A nanobody against the periplasmic mercury ion-binding protein

A phenylalanine on a helix, surrounded by acidic side chains, is the landmark of this site on the periplasmic mercury ion-binding protein of Pseudomonadota. The binder is a 113-residue nanobody, numbered sequentially along its chain rather than by an antibody convention. All structures and effects on binding described here are computed, not measured in a laboratory.

Target sequence: MKNLILIMSMFISFGVTAAEKTVTLDVPGMFCPTCPITVKKSLINVDGVKDVKVSLKDKTAIVTYEDEAADVEDLTFATENSGYPSTVRK

Starting nanobody: DVQLQASGGGSVQAGGSLRLSCVASQNLSSNHLMGWYRQVPGSQRERVALIQNGRTRYAGSVEGRFTISRDNAKNSIYLQMNNLKPEDSAVYYCRATAGRMYWGQGTQVTVSS

Modelled complex:
């Protein structure tokens, strides 16, 4: 009798879901009461962005986004193109 | 899903030029973000150039030497690479974003000193 030993390699797939990330952008050029509206619009239109909180007082935008749809350079590119250059807060 | 096909890589002497092409399988408009990235083995993929709505951004190491362009009629972007240096040697990938990021297979660029 030949016993065939089937060694089933079980691939344990750890489900890697698209991670939501949050980043703070410094937006020093926001001097006017309507500046946050433009900055928020530029960021919310980036594919993968889920939430944008803009503070005129702090000159910041806090952005929540899907890591697999956007990166932080997409965000700074968007604000720059709207006339509000930004940098990622460390 | 968007399929991207990059081509135009090759070997060139330092100071030479190459032009990369990337063709998308679907019609993408100028408002879709597209770009070129590069990767050396053992390193993270790095942005080389972005284009969206006629606006461009370049990595500092390539600015003035590389030019990204877009031809919507051919559903393509290009990367003109002038004054190539050995440190420009990498696999170059094109990217498009349409709801999510899509990547091409890549094309090898090798610059000899």
């Amino acid at each position: 009798m030949k016993n065939l030993i089937l060694i089933m390699s079980m691939f344990i797939s750890f489900g890697v879901t698209a991670a939501e990330k949050t980043v703070t952008l410094d937006v020093p050029g926001m001097f006017c009461p309507t500046c946050p509206i433009t900055v928020k619009k530029s960021l919310i239109n980036v594919d993968g962005v889920k939430d944008v909180k803009v503070s005129l007082k702090d000159k910041t935008a806090i952005v929540t986004y899907e890591d697999e749809a956007a990166d932080v350079e997409d965000l700074t590119f968007a604000t720059e193109n709207s006339g509000y250059p930004s940098t990622v807060r460390k | 899903d968007v399929q991207l096909q990059a081509s135009g890589g090759g070997s060139v002497q330092a100071g030479g030029s190459l032009r990369l092409s990337c063709v998308a399988s679907q019609n993408l408009s100028s408002n879709h973000l597209m770009g070129w990235y590069r990767q050396v083995p053992g390193s993270q993929r790095e942005r080389v150039a972005l284009i969206q709505n006629g606006r461009t951004r370049y990595a500092g190491s390539v600015e003035g030497r590389f030019t990204i362009s877009r031809d919507n009629a051919k559903n393509s972007i290009y990367l003109q690479m002038n004054n190539l240096k050995p440190e420009d040697s990498a696999v170059y990938y094109c990217r498009a974003t349409a709801g999510r990021m899509y990547w091409g297979q890549g094309t090898q660029v090798t610059v000899s000193s």

The phenylalanine is target Phe77, which shares a helical surface with Glu73, Asp74, Thr76, Glu80 and Asn81. Loops contribute Asp47 and the stretch from Asp67 to Asp71. The nanobody's CDR1, CDR2 and framework Arg47 face the helix, while CDR3 reaches toward the loops.

1. R57K changes a CDR2 arginine that hydrogen-bonds to the backbone of target Glu73 and Thr76 and to the Thr76 side chain, rests against Thr76 and Phe77, and forms a salt bridge with Glu80. Predicted binding is reduced. Lysine keeps the salt bridge and Phe77 contact but loses the hydrogen bonds, and binder Leu33 leaves target Asp74. Charge alone apparently cannot replace the branched guanidinium group.

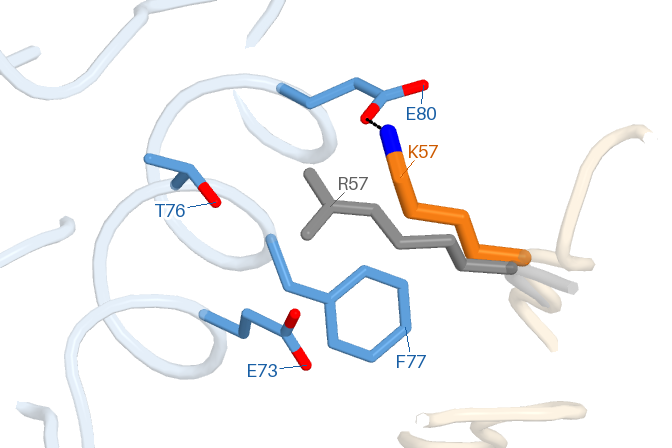
R57K beside target Glu73, Thr76, Phe77 and Glu80, with the old side chain gray, the new one orange and target residues blue. The close-ups each come from a single predicted structure, whose polar contacts are dashed; the description keeps to bonds found in a majority of the models.

2. Q52L replaces a CDR2 glutamine lying against target Phe77. The modelled interface deteriorates sharply. Leucine touches both Phe77 and Asn81, while binder Arg57 loses its hydrogen bond to the Glu73 backbone. That loss may contribute, but the contacts hardly explain so large a drop.

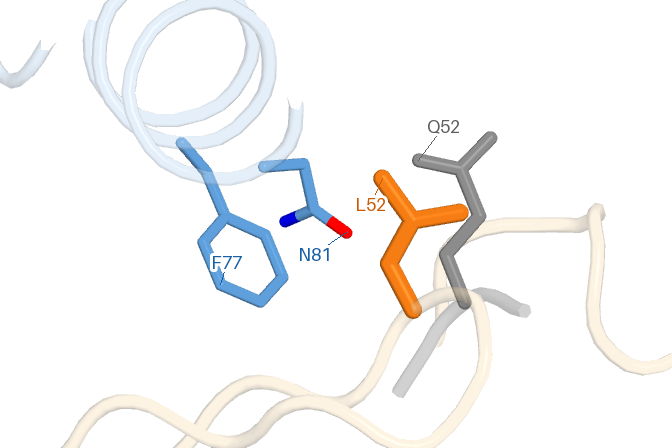
Q52L with target Phe77 and Asn81.

3. R57W puts an indole in place of the arginine spanning target Glu73, Thr76, Phe77 and Glu80. This is computed to be highly unfavorable, and the nanobody cannot be placed reliably. The rigid, uncharged ring probably cannot follow arginine's path along the helix.

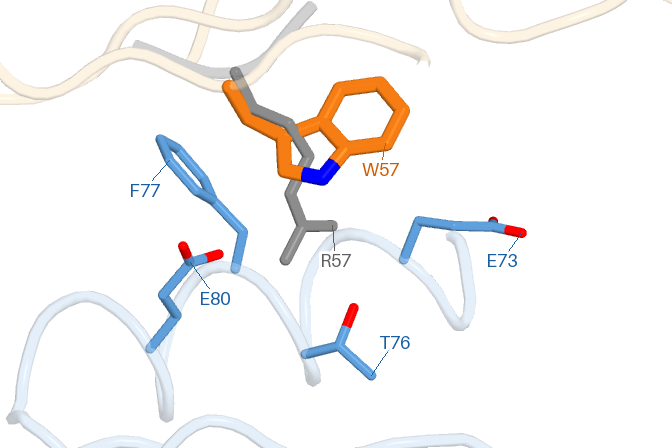
R57W with target Glu73, Thr76, Phe77 and Glu80.

4. L33V/R95S shortens both the CDR1 leucine touching target Asp74 and Phe77 and the CDR3 arginine salt-bridged to Asp71 and Asp74. The variant is a far poorer predicted binder, with no dependable binding geometry. Lost nonpolar contact, lost charge pairing or both could be responsible.

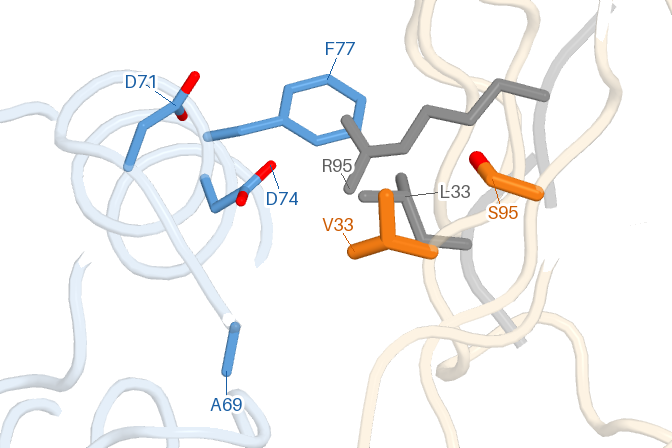
L33V/R95S with target Ala69, Asp71, Asp74 and Phe77.

5. R57H brings an imidazole to the position that bonds to target Glu73, Thr76 and Glu80. It is predicted to diminish binding. Histidine touches Phe77 and hydrogen-bonds to Glu80, but seems too short to reach the other partners. Binder Arg47 also loses its salt bridge with Glu73.

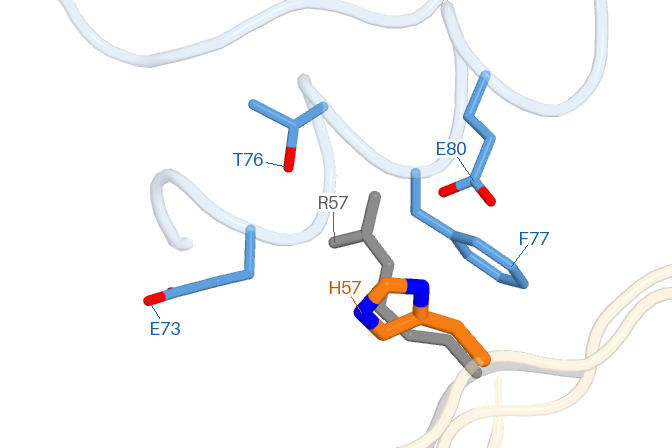
R57H with target Glu73, Thr76, Phe77 and Glu80.

6. R55T/R57N replaces two CDR2 arginines: Arg55, which touches target Phe77 and Asn81 and hydrogen-bonds to the Asn81 backbone, and Arg57, with its network along the helix. Predicted binding is greatly reduced. Thr55 keeps the touch without the hydrogen bond, and Asn57 retains only Phe77 contact and a hydrogen bond to Glu80. Losing the Arg57 network is a plausible cause, though the substitutions are not separated.

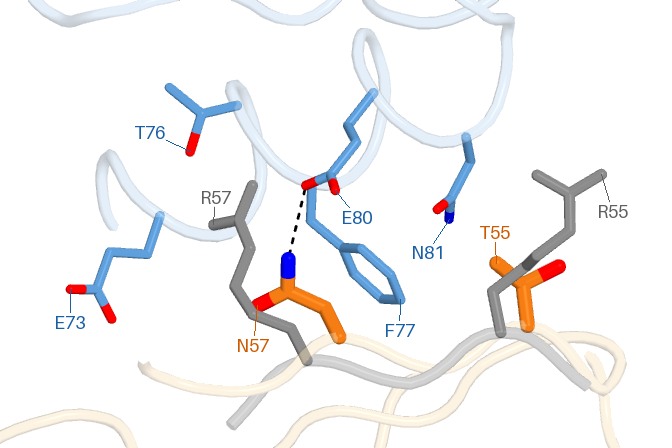
R55T/R57N with target Glu73, Thr76, Phe77, Glu80 and Asn81.

7. L50F/T97L enlarges the CDR2 leucine against target Phe77 and the CDR3 threonine against Asp47. The pair is computed to be strongly unfavorable, leaving the arrangement of the complex uncertain. Either larger side chain might crowd its partner.

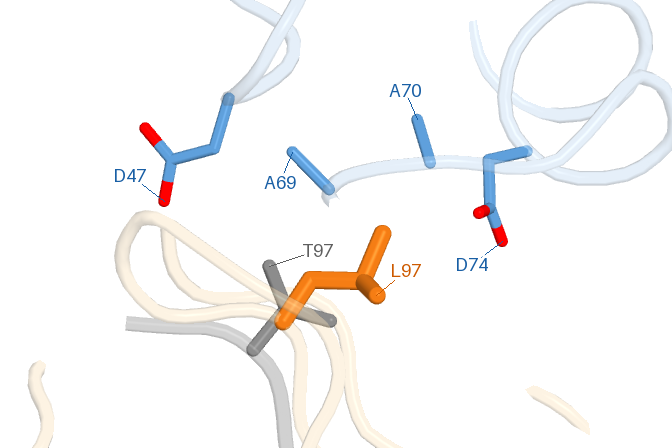
T97L with target Asp47, Ala69, Ala70 and Asp74.

8. R57M offers a long, flexible, neutral side chain where arginine bonds to target Glu73, Thr76 and Glu80. The result is a poorer predicted binder. Methionine lies against Phe77 and Glu80 but makes no polar bonds, suggesting that length replaces only part of what arginine provides.

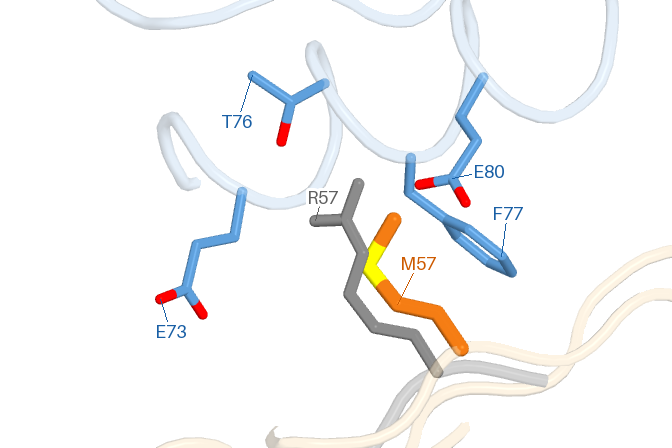
R57M with target Glu73, Thr76, Phe77 and Glu80.

9. T56W/R95L changes a CDR2 threonine that only grazes target Phe77, together with the arginine paired to Asp71 and Asp74. The modelled interface deteriorates badly, and no trustworthy placement emerges. As in trial 4, Arg95 is gone, which suggests that the aspartates need its charge, but the tryptophan could also be at fault.

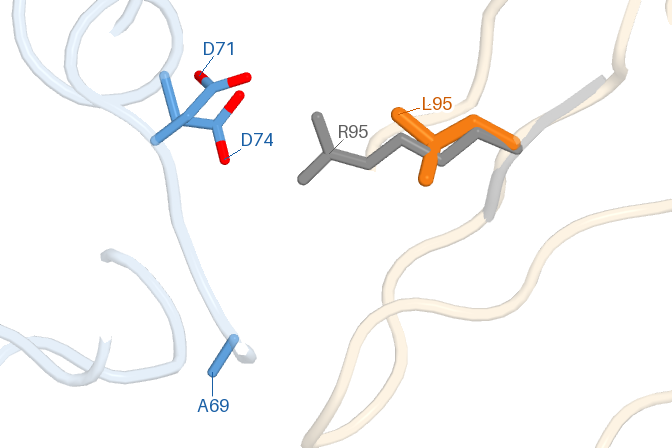
R95L laid onto the earlier design's pose, with target Ala69, Asp71 and Asp74.

10. G99D adds a carboxylate to the CDR3 glycine whose backbone hydrogen-bonds to target Asp47. This is predicted to diminish binding severely. The hydrogen bond disappears and Asp99 scarcely reaches Asp47. Charge repulsion, or the loss of a backbone shape that glycine allows, could explain it.

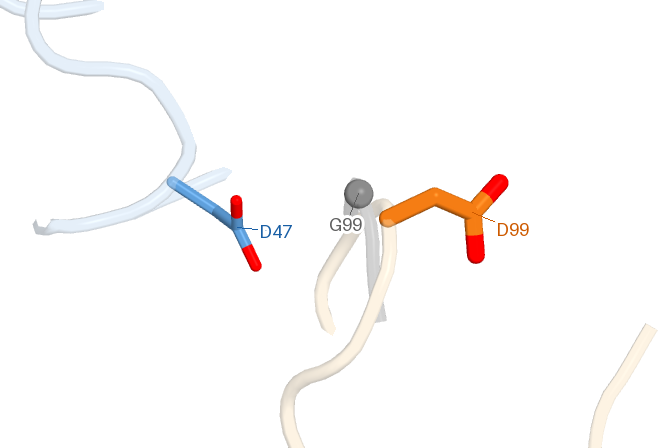
G99D with target Asp47.

11. R55N shortens the arginine that touches target Phe77 and Asn81 and bonds to the Asn81 backbone. Predicted binding is improved, and this becomes the best design so far. Asparagine still touches both residues but gives up the hydrogen bond, so the contacts do not explain the gain. A shorter side chain may cost less to immobilize.

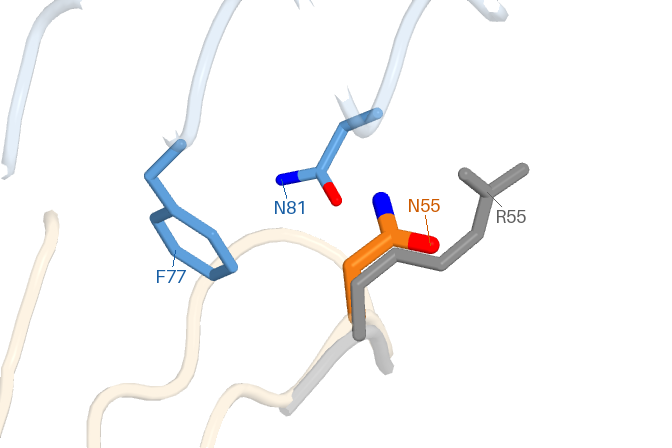
R55N with target Phe77 and Asn81.

12. M101K replaces a CDR3 methionine that lies along target Glu68, Ala69 and Ala70 and shares a main-chain hydrogen bond with Glu68. The substitution is predicted to boost binding and is carried forward with R55N. Lysine keeps the main-chain bond, hydrogen-bonds to the Asp67 backbone and forms a salt bridge with Asp71. It probably suits this acidic loop because its slender chain lies much as methionine's does while delivering a well-placed charge.

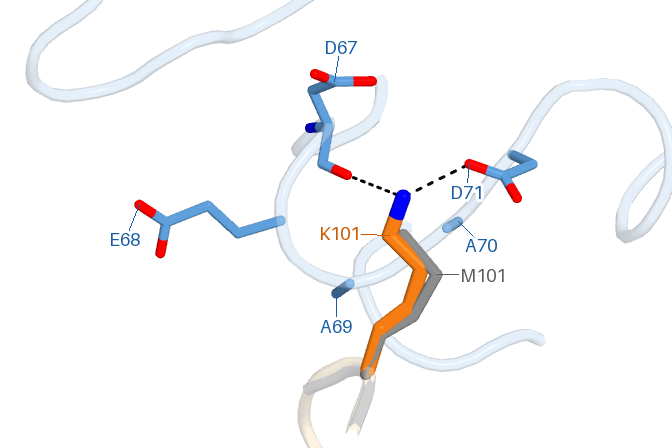
M101K with target Asp67, Glu68, Ala69, Ala70 and Asp71.

13. K101N puts a short amide in place of the lysine engaging target Asp67, Glu68, Ala69 and Asp71. It is computed to be very unfavorable. Asparagine bonds to the Glu68 backbone and touches Ala69, but loses Asp67 and Asp71, probably for lack of reach and charge. New hydrogen bonds from binder Thr97 and the Ala98 backbone to Asp47 do not compensate.

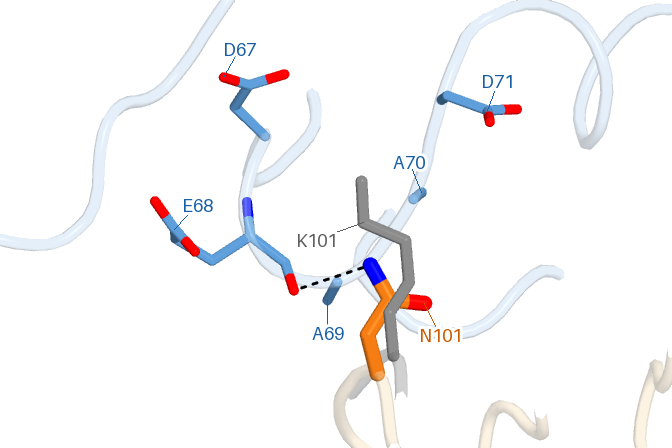
K101N with target Asp67, Glu68, Ala69, Ala70 and Asp71.

14. A98D changes a CDR3 alanine in glancing contact with target Asp47. Predicted binding is essentially unchanged, and the substitution is not kept. The new carboxylate sits near the like-charged Asp47 at no evident cost, perhaps because water screens the charges.

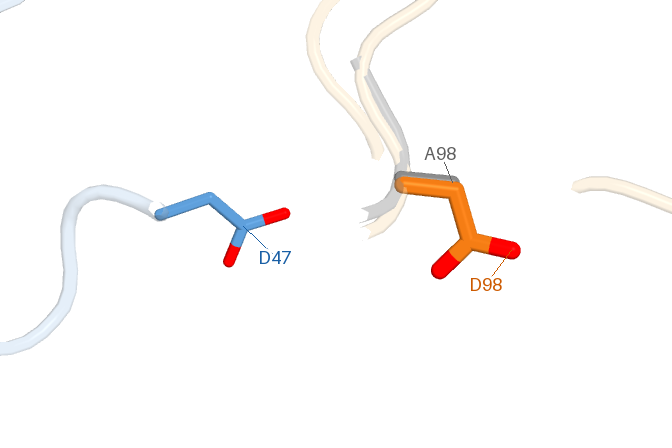
A98D with target Asp47.

15. L50K/Q52T alters the leucine against target Phe77 and the glutamine that now only brushes that ring. This makes a much poorer predicted binder. Both new residues touch Phe77, and Lys50 forms salt bridges with Asp71, Glu73 and Asp74. However, binder Lys101 loses its bridge to Asp71 and Leu33 its contact with Asp74. The added lysine may compete for acids that already have partners, although Thr52 could also contribute.

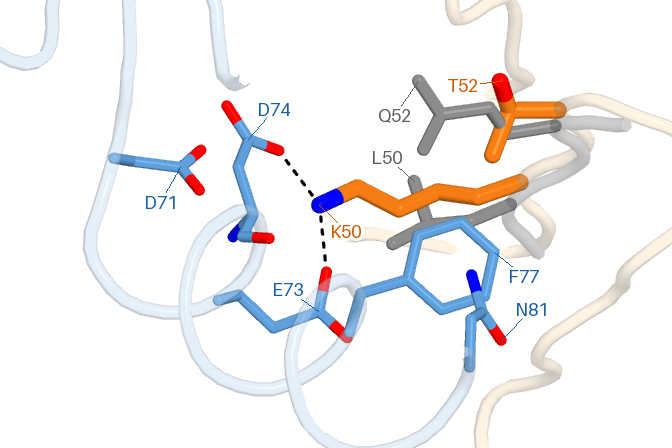
L50K/Q52T with target Asp71, Glu73, Asp74, Phe77 and Asn81.

16. T97V/A98D changes the threonine resting against target Asp47 and the alanine that skims it. The modelled interface improves, and both substitutions join the best design so far. Valine keeps the Asp47 contact, and Asp98 again sits near that like charge. Since A98D alone makes no clear difference, the gain likely involves valine, alone or in concert with Asp98. It has threonine's shape without a hydroxyl to strip of water, though the contacts themselves show no clear reason.

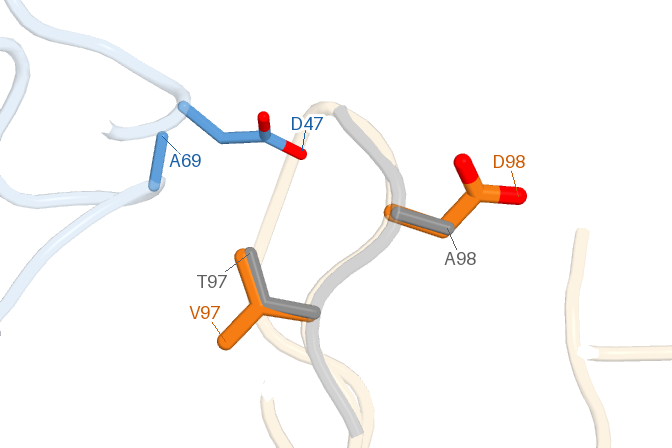
T97V/A98D with target Asp47 and Ala69.

17. K101R keeps the charge of the lysine that runs along target Glu68 to Asp71 and bonds to Asp67, Glu68 and Asp71. Predicted binding is sharply reduced. Arginine retains the polar bonds and adds a salt bridge with Asp67, but no longer nestles against Glu68 and Asp71. Elsewhere, binder Gln52 gains contact with Phe77 and Arg57 loses its bond to the Glu73 backbone. The broader tip may shift the nanobody, but these changes only partly explain the drop.

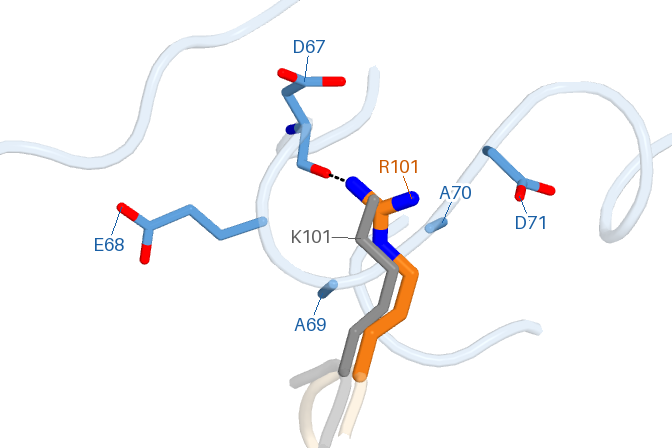
K101R with target Asp67, Glu68, Ala69, Ala70 and Asp71.

18. K101G removes the side chain lying along the target's Asp67 to Asp71 loop. It is computed to be deeply unfavorable, and the nanobody's position becomes uncertain. Glycine supplies neither charge nor side-chain surface, and may also loosen CDR3.

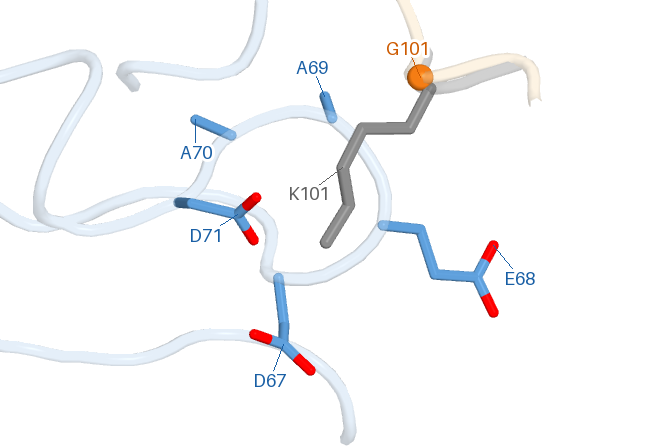
K101G laid onto the earlier design's pose, with target Asp67, Glu68, Ala69, Ala70 and Asp71.

19. R57L places a branched nonpolar side chain where arginine meets target Glu73, Thr76, Phe77 and Glu80. The modelled interface deteriorates markedly. Leucine touches only Phe77, and added contact between binder Gln52 and that ring does not make up for it. The missing polar network is again the likely reason.

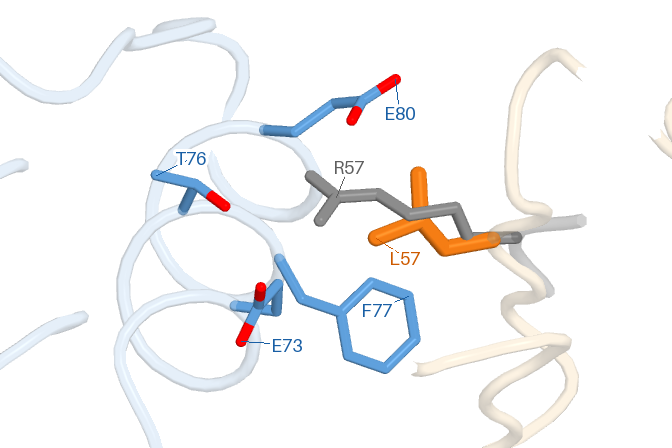
R57L with target Glu73, Thr76, Phe77 and Glu80.

The best design overall comes from trial 16 and carries R55N/T97V/A98D/M101K. It is a far better predicted binder than the start, and its interface is modelled with confidence.

Final nanobody: DVQLQASGGGSVQAGGSLRLSCVASQNLSSNHLMGWYRQVPGSQRERVALIQNGNTRYAGSVEGRFTISRDNAKNSIYLQMNNLKPEDSAVYYCRAVDGRKYWGQGTQVTVSS

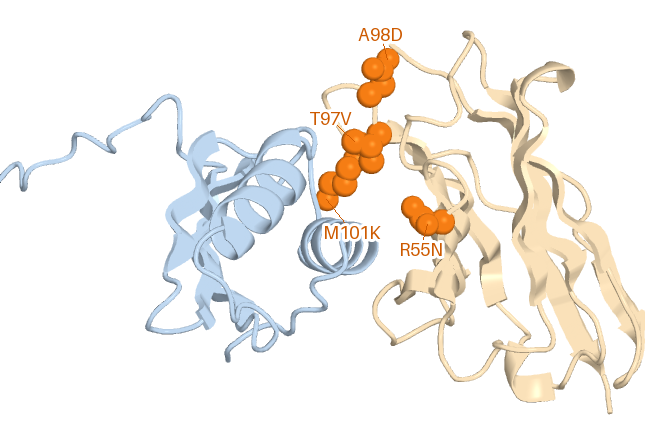
The final complex, with the target pale blue, the binder pale orange and side chains that differ from the start as orange spheres.

For this target, the predictions favor a binder that covers Phe77 and meets the surrounding acids with precisely placed positive charges. Binder position 57 wants arginine, which reaches Glu73, Thr76, Phe77 and Glu80 together. Position 101 wants lysine along the Asp67 to Asp71 loop, where even arginine fares badly. Arg95, facing Asp71 and Asp74, and Leu33 and Leu50, against Phe77, look worth keeping, though each is changed only alongside another residue. Framework Arg47 pairs with Glu73 but is untested.

Beside Phe77 and Asn81, the predictions prefer asparagine to arginine at binder position 55, and glutamine to leucine at 52. Near target Asp47 they favor Val97 accompanied by Asp98, and glycine at 99. They argue against an acid at 99, against short or neutral side chains at 57 and 101, and against adding salt bridges at the expense of contacts already in place.